Reading a nanobody's grip on a Fido domain protein

The surface covered here is mostly helical: two stretches of helix, one near the start of the chain and one further along, with a few loop residues at the edges. It mixes greasy patches with charged and polar side chains. It belongs to a Fido domain-containing protein from Agaricomycetidae, a fungal group, and the binder is a nanobody. Every structure and every binding outcome below is a computer prediction; none has been measured at the bench.

Target: MAAHAPRLARLFSPTFARAINAQIVYPATSQVINPNELEFALAKPLHKAHYQLESSAADLAASLSYGIIKGHPFLDGNKRTAFFLANEYVRAQGLPGLADGGKVGCP

Starting nanobody: QVKLQESGGGLVQPGESLTLSCAVSVRDFGNYIHGWYRQAPGKQREMVASILLFNSTYYLDSVKGRFTVSRDNTKNTVKLQMNSLKPEDTAIYYCNAIVAEGDEIERYWGQGTQVTVSS

Predicted structure:
Amino acid sequence: MAAHAPRLARLFSPTFARAINAQIVYPATSQVINPNELEFALAKPLHKAHYQLESSAADLAASLSYGIIKGHPFLDGNKRTAFFLANEYVRAQGLPGLADGGKVGCP
Amino acid sequence: QVKLQESGGGLVQPGESLTLSCAVSVRDFGNYIHGWYRQAPGKQREMVASILLFNSTYYLDSVKGRFTVSRDNTKNTVKLQMNSLKPEDTAIYYCNAIVAEGDEIERYWGQGTQVTVSS
């Protein structure tokens, strides 16, 4: 499974995770209160993909979301940020992701 | 240099539908997170819907099942389909874009379009 496509690498950027959090917490300002935990959460699934070739997209997404939820790198919105980022990762791999958009009658 | 222009607002009756459109003037449209926010008089601006780089979508609970956000990367357009409109949906609706470049986040807003649902 290829985890390193150029656009996919953007998903492991701390700045992109901050952008998602900024969308979620608005009108509050997005704040990183534990930057080392953010870096660690983003690095762990990339490292896992690099060294464990059997890892599924779902396994990597779960590792990413767990790292953000557990590490609590943001002041607020950690669970939603983790979910949004993990879902983006799954969709970036060509999978449908979770049906969480409020749509009726997904095709 | 980034410009967002909303259109499609208006006055409608409860139960009717509207489609809002946002024309986005950027070169790398696919690298932006987009959303629709709304602000009613005397209230804080709130996120209504968001669409991410790989088309994950997220909605305010009160609009789920009624509103649908989408985007067209070939036309640089973000749309909000609003069905079963209620008086509580009355607000100015803003198109939003966020991009992450290097270490910086940039957020952009349109001027807004009024949606009024008369009771």

Numbers run sequentially along each chain shown, so they are not a standard antibody scheme. In the starting model, CDR2 lies along the target's second helix, with Phe54 reaching Leu11, Glu88, Arg91 and Ala92. CDR1 and CDR3 cover the first helix around Thr15, Ala19 and Gln23, and framework residues Tyr37 and Trp109 rest on Tyr26. Each trial changes three binder residues of the working design, and a set is carried forward only if it is predicted to bind better.

1. Can smaller side chains do the same work in CDR2 and CDR3? Trial 1 is p.Leu52Thr/p.Phe54Val/p.Ile105Val. Leu52 packs against target Phe84 and Glu88, Phe54 covers the patch described above, and Ile105 lies on target Arg18 and Ala19. Prediction: the trio is a much poorer predicted binder, so the working design stays. Thr52 gains a hydrogen bond to Glu88 but loses Phe84, while Val54 makes only slight contact. Lost greasy surface is a likely reason, though the mutations came together.

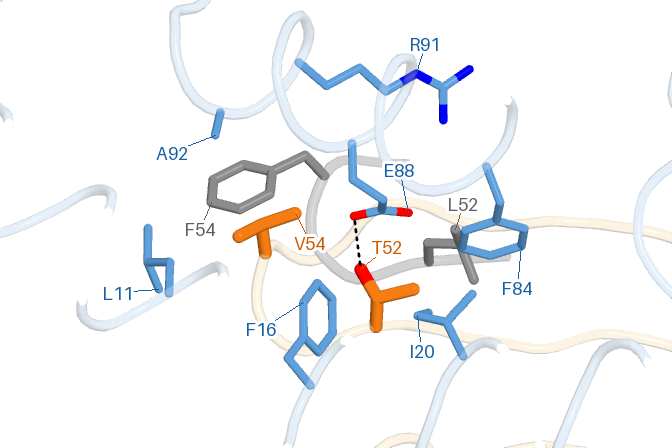
Binder mutations p.Phe54Val and p.Leu52Thr (old side chains gray, new ones orange) beside target residues, in blue, including Leu11, Phe84 and Glu88. In every panel, a dashed line is a polar contact in that particular model; the description keeps to bonds found in a majority of the models.

2. What if position 52 carries a charge? Trial 2 is p.Gly30Ser/p.Leu52Arg/p.Ala100Ser. Gly30 grazes target Arg7, Leu52 sits on Phe84 and Glu88, and Ala100 packs on Thr15 with a backbone hydrogen bond to Arg10. Prediction: binding is much weaker, and nothing is carried forward. The model cannot place this variant reliably. Arg52 might pair with Glu88, but its charge would also sit beside greasy Phe84, a possible cost.

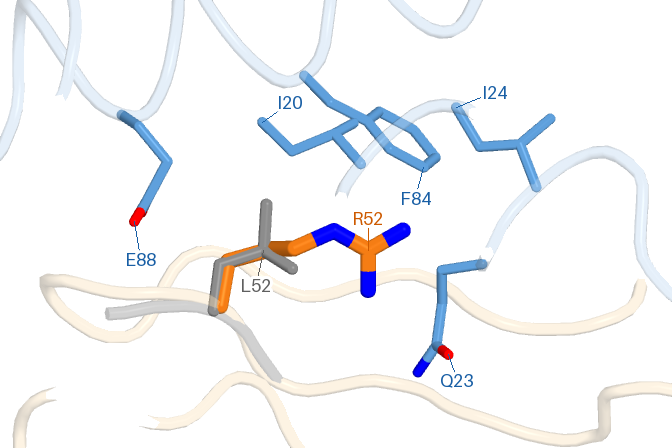
Binder mutation p.Leu52Arg laid onto the earlier design's pose, near target Ile20, Phe84 and Glu88.

3. How does an acid fare at position 54? Trial 3 is p.Gly30Trp/p.Ser50Thr/p.Phe54Asp. Gly30 again only grazes Arg7, Ser50 hydrogen-bonds to target Gln23, and Phe54 spans Leu11 to Ala92. Prediction: the modelled interface deteriorates badly, leaving the working design as it was. No dependable placement emerges. Asp54 would give up an aromatic ring and bring a negative charge near Glu88, which plausibly hurts.

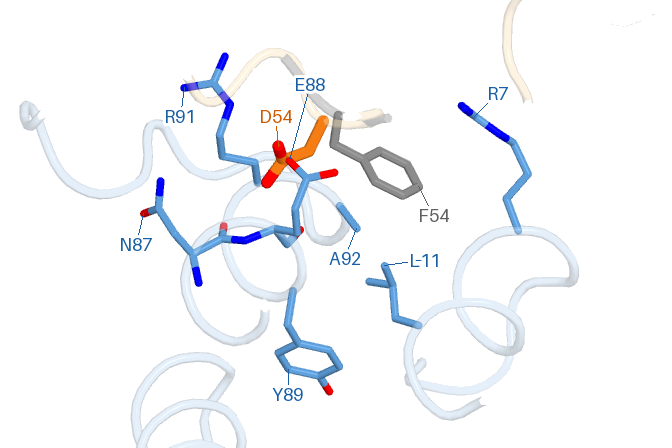
Binder mutation p.Phe54Asp laid onto the earlier design's pose, near target Leu11, Glu88 and Arg91.

4. Can the loops trade one kind of contact for another? Trial 4 is p.Leu53Tyr/p.Asn96His/p.Arg107Met. Leu53 packs on target Phe16, with backbone hydrogen bonds to Arg7 and Glu88. Asn96 hydrogen-bonds to Gln23, and Arg107 reaches Gln23, Tyr26 and the backbone of Ala22. Prediction: binding is about the same, so the set is not adopted. Tyr53 keeps Phe16 and Glu88, and Met107 keeps Tyr26, but polar contacts to Gln23 are lost as the pose shifts. Retained packing may offset them.

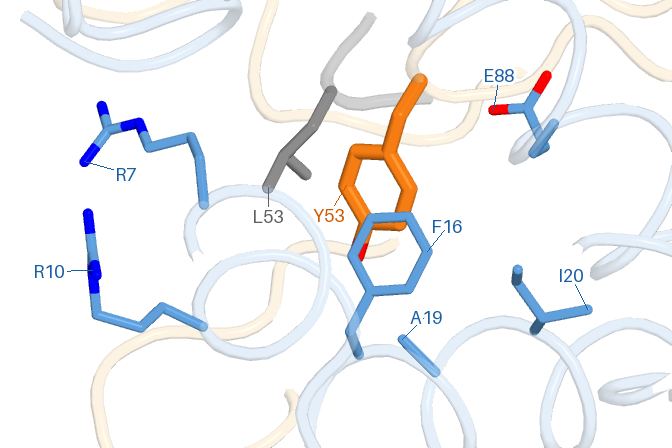
Binder mutation p.Leu53Tyr near target Phe16, Ala19 and Glu88.

5. How much of Phe54 is needed? Trial 5 is p.Asn31Ala/p.Phe54Ala/p.Thr57Lys. Asn31 brushes target Arg10, Phe54 fills its usual patch, and Thr57 skims Asp100 and Gly101. Prediction: this is a poorer predicted binder, and the working design is unchanged. Ala54 still touches Glu88, Arg91 and Ala92 but no longer reaches Leu11, and Tyr37 loses its contacts with Gln23. The smaller side chain at 54 probably contributes.

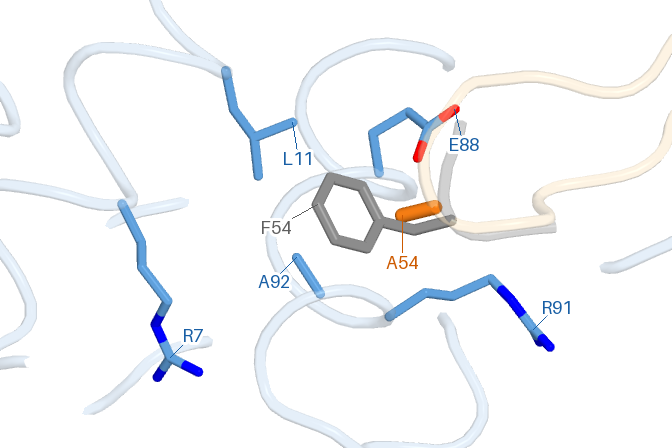
Binder mutation p.Phe54Ala near target Leu11, Glu88, Arg91 and Ala92.

6. Would an acid suit position 58? Trial 6 is p.Asn31Val/p.Tyr58Asp/p.Ile105Val. Tyr58 packs on target Phe83 and Phe84 and hydrogen-bonds to Asn87; Asn31 brushes Arg10, and Ile105 covers Arg18 and Ala19. Prediction: the set is predicted to strengthen binding, and all three mutations enter the working design. Asp58 forms a salt bridge with target Arg80 while still packing on Phe84. Tyr32 also gains contacts with Thr15 and Phe16, although some contacts to Gln23 disappear. Opposite charges at 58 and Arg80 offer a likely reason, not an isolated one.

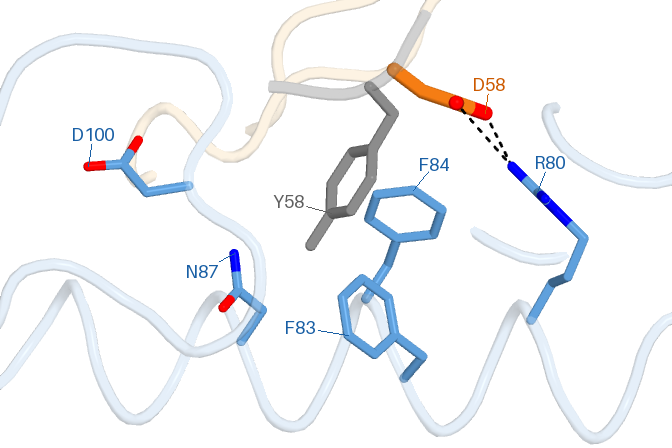
Binder mutation p.Tyr58Asp near target Arg80, Phe84 and Asn87.

7. Can the acidic stretch of CDR3 be rearranged? Trial 7 is p.Asn55Asp/p.Asp103Phe/p.Glu104Asp. Asn55 makes a backbone hydrogen bond to target Glu88, Asp103 makes one to Arg18, and Glu104 forms a salt bridge with Arg18. Prediction: binding is far weaker, so all three are dropped. The variant has no trustworthy pose. Asp55 would put a negative charge close to Glu88, one plausible cost among three changes.

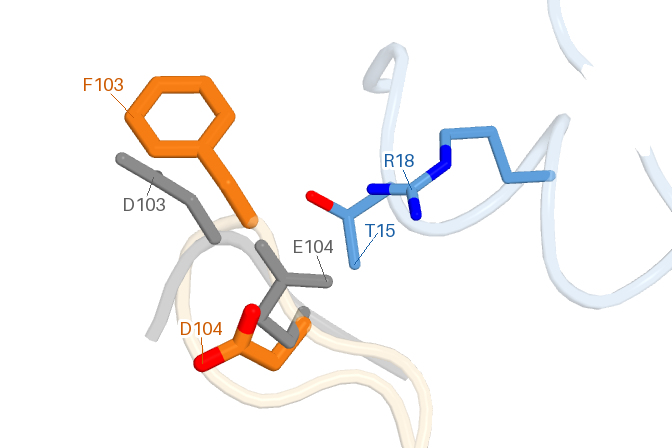
Binder mutations p.Asp103Phe and p.Glu104Asp near target Thr15 and Arg18.

8. Is there room for bulk over the first helix? Trial 8 is p.Ile33Tyr/p.Leu53Phe/p.Gly102Leu. Ile33 packs on target Ala19, Ile20 and Gln23; Leu53 sits on Phe16 and holds Glu88 through its backbone; Gly102 lightly touches Thr15. Prediction: the interface is much worse in the model, and the working design stands. Its placement is uncertain. Crowding from the larger side chains is a reasonable suspicion, but which one matters is unknown.

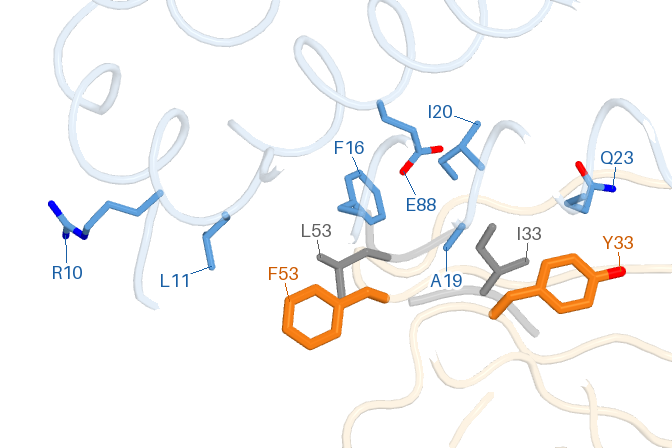
Binder mutations p.Leu53Phe and p.Ile33Tyr near target Phe16, Ala19, Ile20 and Glu88.

9. Does the new background change the answer for an acid at 54? Trial 9 is p.Phe54Asp/p.Tyr59Pro/p.Asp103Asn. Phe54 packs on target Leu11, Glu88, Arg91 and Ala92, Tyr59 has no lasting contact, and Asp103 holds Arg18 through its backbone. Prediction: it is a far poorer predicted binder, and the working design does not move. Again the model offers no reliable pose. As before, Asp54 would place like charge near Glu88, though Pro59 may also contribute.

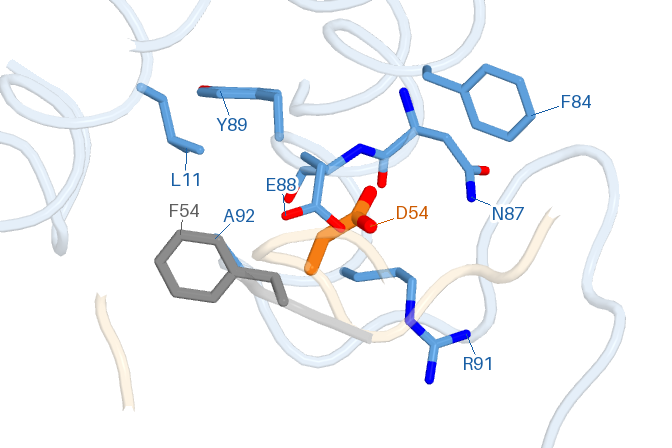
Binder mutation p.Phe54Asp laid onto the earlier design's pose, near target Leu11, Glu88 and Arg91.

10. What do modest reshapings do? Trial 10 is p.Tyr32Phe/p.Leu52Ile/p.Thr57Tyr. Tyr32 hydrogen-bonds to target Thr15 and packs on Phe16 and Ala19, Leu52 covers Ile20, Phe84 and Glu88, and Thr57 skims Phe84 and Gly102. Prediction: binding weakens greatly, so the set is rejected. Phe32 keeps the packing without the hydrogen bond, Ile52 loses Ile20 and Glu88, and Tyr57 finds no steady partner. Residues 53 and 54 also lose their backbone hydrogen bonds to Glu88, perhaps the more telling change.

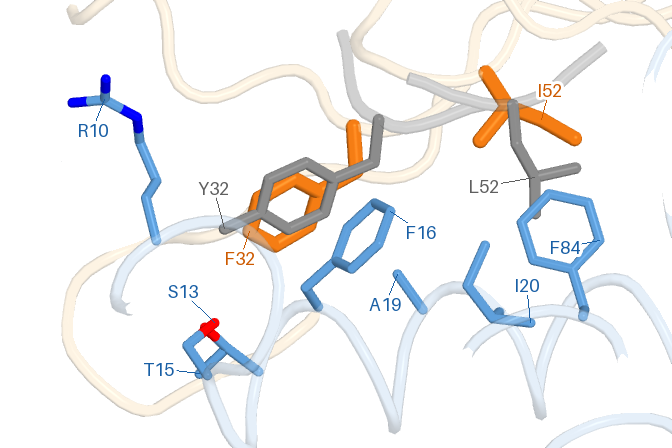
Binder mutations p.Tyr32Phe and p.Leu52Ile near target Thr15, Phe16, Ile20 and Phe84.

11. Could a ring at 52 sit beside a slimmer residue at 53? Trial 11 is p.Leu52Phe/p.Leu53Val/p.Arg107Leu. Leu52 packs on target Ile20, Phe84 and Glu88; Leu53 touches Phe16 and Glu88; Arg107 packs on Tyr26 and hydrogen-bonds to the backbone of Ala22. Prediction: the modelled interface improves, and the trio joins the working design. Phe52 keeps its contacts and adds Gln23, Val53 preserves those of Leu53, and Leu107 stays on Tyr26. Asn96 also regains its hydrogen bond to Gln23, while Tyr32 loses Thr15 and Phe16. The wider greasy contact of Phe52 probably helps.

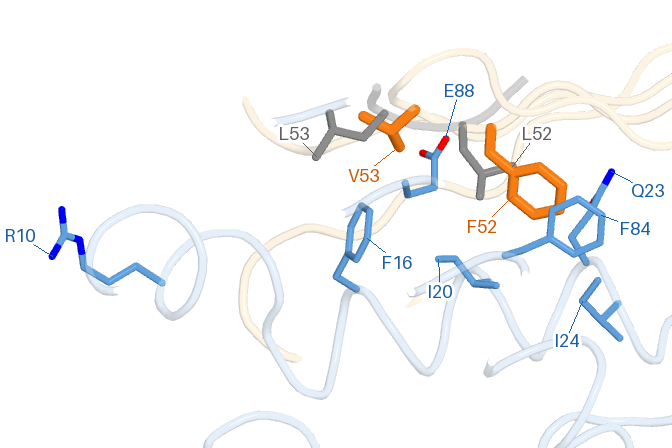
Binder mutations p.Leu52Phe and p.Leu53Val near target Phe16, Ile20, Gln23 and Phe84.

12. Can greasier side chains replace polar ones in CDR2? Trial 12 is p.Ser56Leu/p.Thr57Phe/p.Ile98Phe. Ser56 hydrogen-bonds to target Asn87 and Glu88, Thr57 skims Phe84 and Asp100, and Ile98 packs on Ala19, Ala22 and Gln23. Prediction: the result is a much poorer predicted binder, and the working design remains. Leu56 and Phe57 actually gain packing, on Val104 and Pro107 among others. But Leu56 has no polar group to replace the serine's hydrogen bonds, a likely part of the loss.

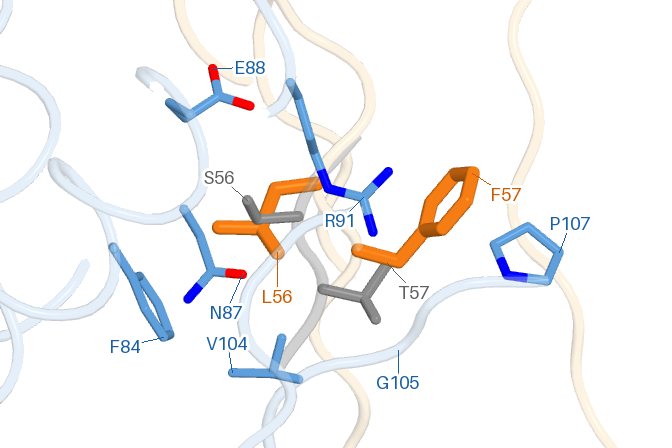
Binder mutations p.Ser56Leu and p.Thr57Phe near target Asn87, Glu88, Val104 and Pro107.

13. Is any acid good enough at 58? Trial 13 is p.Gly35Tyr/p.Asp58Glu/p.Gly102Val. Asp58 holds its salt bridge with target Arg80, Gly35 grazes Gln23, and Gly102 makes a backbone hydrogen bond to Thr15. Prediction: binding is much weaker, and no mutation is kept. The pose is unreliable. Glu58 preserves the charge, so bulk added at the two glycines is a more natural suspect, without being proven.

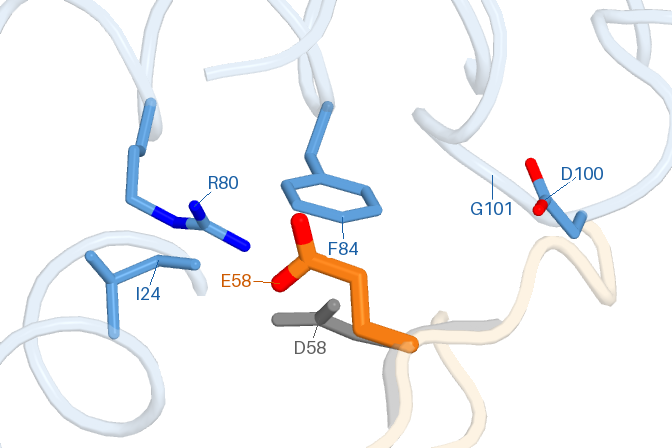
Binder mutation p.Asp58Glu laid onto the earlier design's pose, near target Arg80, Phe84 and Asp100.

14. Can CDR2 be retuned at three neighboring places? Trial 14 is p.Phe52Val/p.Phe54Tyr/p.Asn55Arg. Phe52 packs on target Ile20, Gln23, Phe84 and Glu88, Phe54 now reaches Phe12 and Phe16 as well as its older partners, and Asn55 brushes Glu88 and Arg91. Prediction: the modelled interface collapses in large part, so the working design is retained. Tyr54 keeps only Leu11, and Val53 loses both Phe16 and Glu88. Arg55 lies near Arg91, and that like charge may help push the loop away.

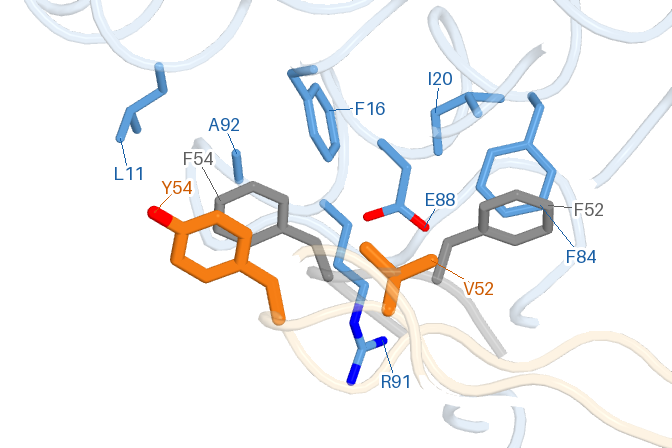
Binder mutations p.Phe54Tyr and p.Phe52Val near target Leu11, Phe84, Glu88 and Arg91.

15. What if the rings move from CDR2 to CDR3? Trial 15 is p.Phe52Leu/p.Ile98Tyr/p.Ala100Tyr. Phe52 and Ile98 both touch target Gln23 within their larger patches, and Ala100 packs on Thr15. Prediction: the change is predicted to weaken binding strongly, and it goes no further. Tyr98 keeps its partners and Tyr100 adds Phe16, but the pose shifts and Ser50 loses its hydrogen bond to Gln23. The added bulk in CDR3 may drive that shift; the contacts alone do not settle it.

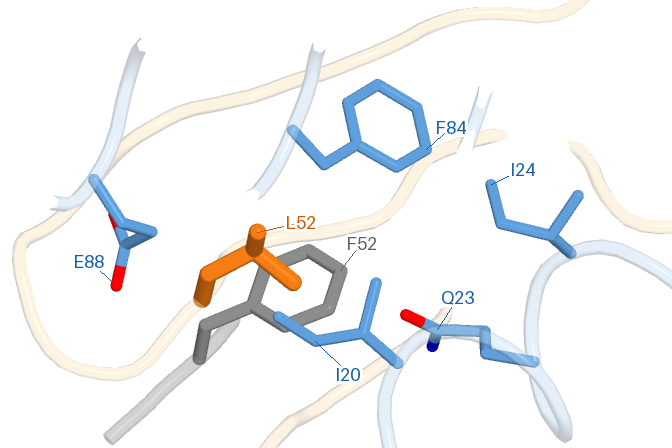
Binder mutation p.Phe52Leu near target Ile20, Gln23, Phe84 and Glu88.

16. How does a positive charge fare at 54? Trial 16 is p.Phe54Arg/p.Ile98Leu/p.Val105Pro. Phe54 fills its patch from Leu11 to Ala92, Ile98 packs on target Ala19, Ala22 and Gln23, and Val105 on Arg18 and Ala19. Prediction: this is a far poorer predicted binder, and the working design holds. No clear pose results. Arg54 would lose the ring and face like charge at Arg91, a plausible but unisolated cause.

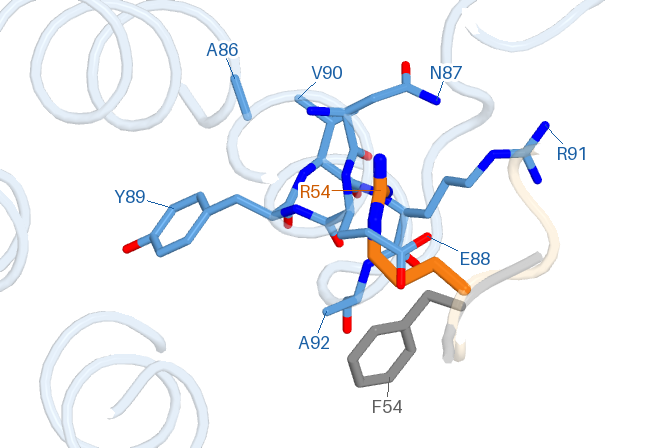
Binder mutation p.Phe54Arg laid onto the earlier design's pose, near target Glu88, Arg91 and Ala92.

17. Do side chains matter where the backbone does the touching? Trial 17 is p.His34Phe/p.Asn55Gly/p.Asp103Asn. His34 grazes target Gln23, Asn55 brushes Glu88 and Arg91, and Asp103 holds Arg18 through its backbone. Prediction: there is no clear change in binding, so the set is not adopted. Phe34 and Gly55 form backbone hydrogen bonds to Gln23 and Glu88, and Asn103 keeps the one to Arg18. Contacts made by the backbone can survive a change of side chain, which fits the result.

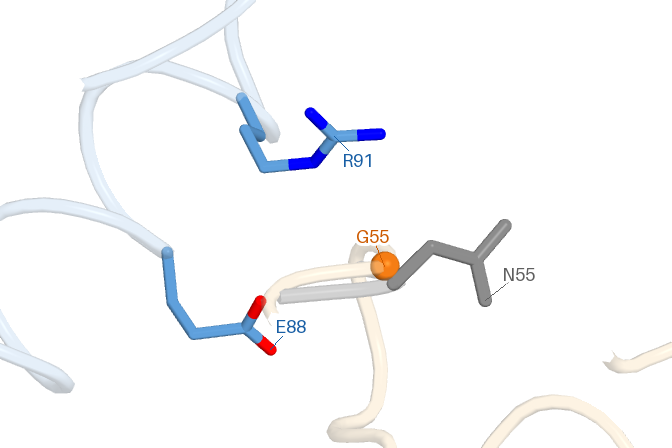
Binder mutation p.Asn55Gly near target Glu88 and Arg91.

18. Can the polar edge of CDR2 lose its acid? Trial 18 is p.Ser56Arg/p.Asp58Ser/p.Ile98Leu. Ser56 bonds with target Asn87 and Glu88, Asp58 pairs with Arg80, and Ile98 packs on Ala19, Ala22 and Gln23. Prediction: binding is much weaker, and the working design is untouched. The model settles on no firm placement. Ser58 carries no charge to pair with Arg80, which is one likely loss.

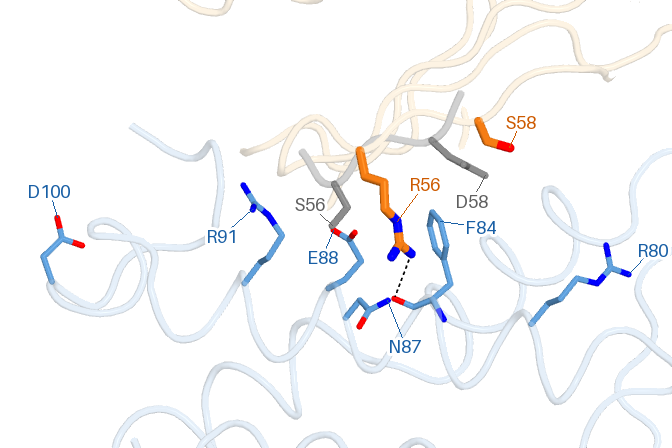
Binder mutations p.Ser56Arg and p.Asp58Ser near target Arg80, Asn87, Glu88 and Arg91.

19. How freely can polar residues be swapped around Gln23 and Arg18? Trial 19 is p.Ser50Asp/p.Asp103Asn/p.Glu104Tyr. Ser50 hydrogen-bonds to target Gln23, Asp103 holds Arg18 by its backbone, and Glu104 now just skims Thr15. Prediction: binding is essentially level, and the mutations are not carried forward. All three positions keep their contacts, although Tyr37 and Phe52 stop packing on Gln23. Asp50 is still polar enough to bond with Gln23, consistent with the small effect.

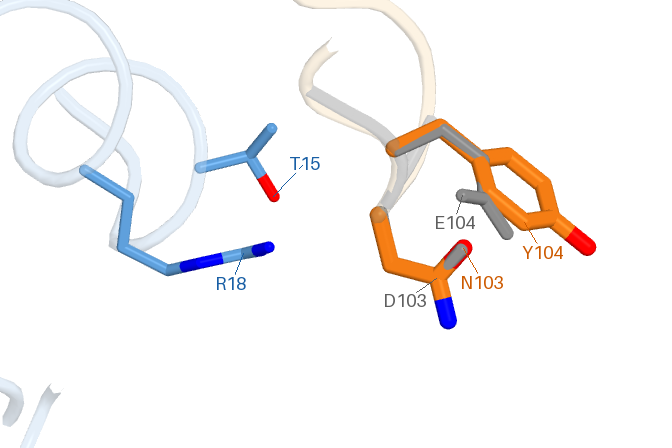
Binder mutations p.Asp103Asn and p.Glu104Tyr near target Thr15 and Arg18.

The best design overall is the one formed in trial 11. It differs from the start by p.Asn31Val/p.Leu52Phe/p.Leu53Val/p.Tyr58Asp/p.Ile105Val/p.Arg107Leu, and is a far better predicted binder, with a confidently modelled interface.

Final nanobody: QVKLQESGGGLVQPGESLTLSCAVSVRDFGVYIHGWYRQAPGKQREMVASIFVFNSTDYLDSVKGRFTVSRDNTKNTVKLQMNSLKPEDTAIYYCNAIVAEGDEVELYWGQGTQVTVSS

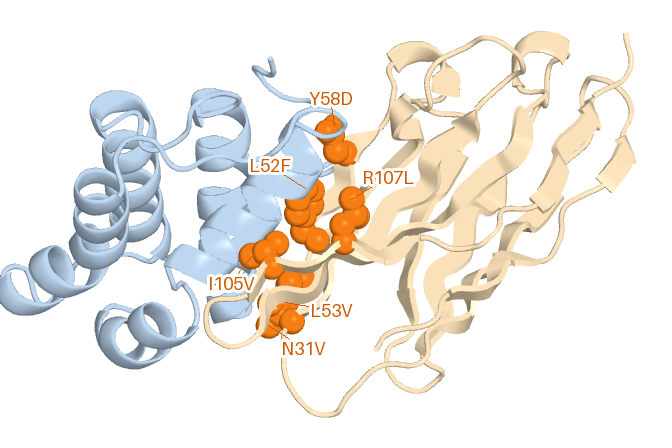
The whole final complex, with the target pale blue, the nanobody pale orange and the side chains that differ from the start shown as orange spheres.

What this target wants from a binder

The predictions favor a greasy CDR2 core. Phe54 belongs in the patch between Leu11 and Ala92: Val, Ala, Tyr, Asp and Arg all appear there only in sets that lose. Position 52 suits a large apolar side chain against Ile20 and Phe84, with Phe in the best design. Position 53 is more forgiving, since Leu, Val and Tyr all keep contact with Phe16.

Around that core, polar chemistry has to match. Asp58 suits Arg80, and Ser56 suits Asn87 and Glu88; their replacements all sit in losing sets. On the first helix, Ile33 and Ile98 cover Ala19 and Gln23, and every alternative tried at either is in a set that loses. Near Tyr26, position 107 accepts apolar Leu or Met. Positions 50, 103 and 104 look tolerant, as some swaps there leave predicted binding level.

The things to avoid are charge at 54, added bulk at Gly102, and loss of the polar group at 56. Because mutations were tested in threes, these are leanings rather than proofs, and only experiments can show whether the design binds at all.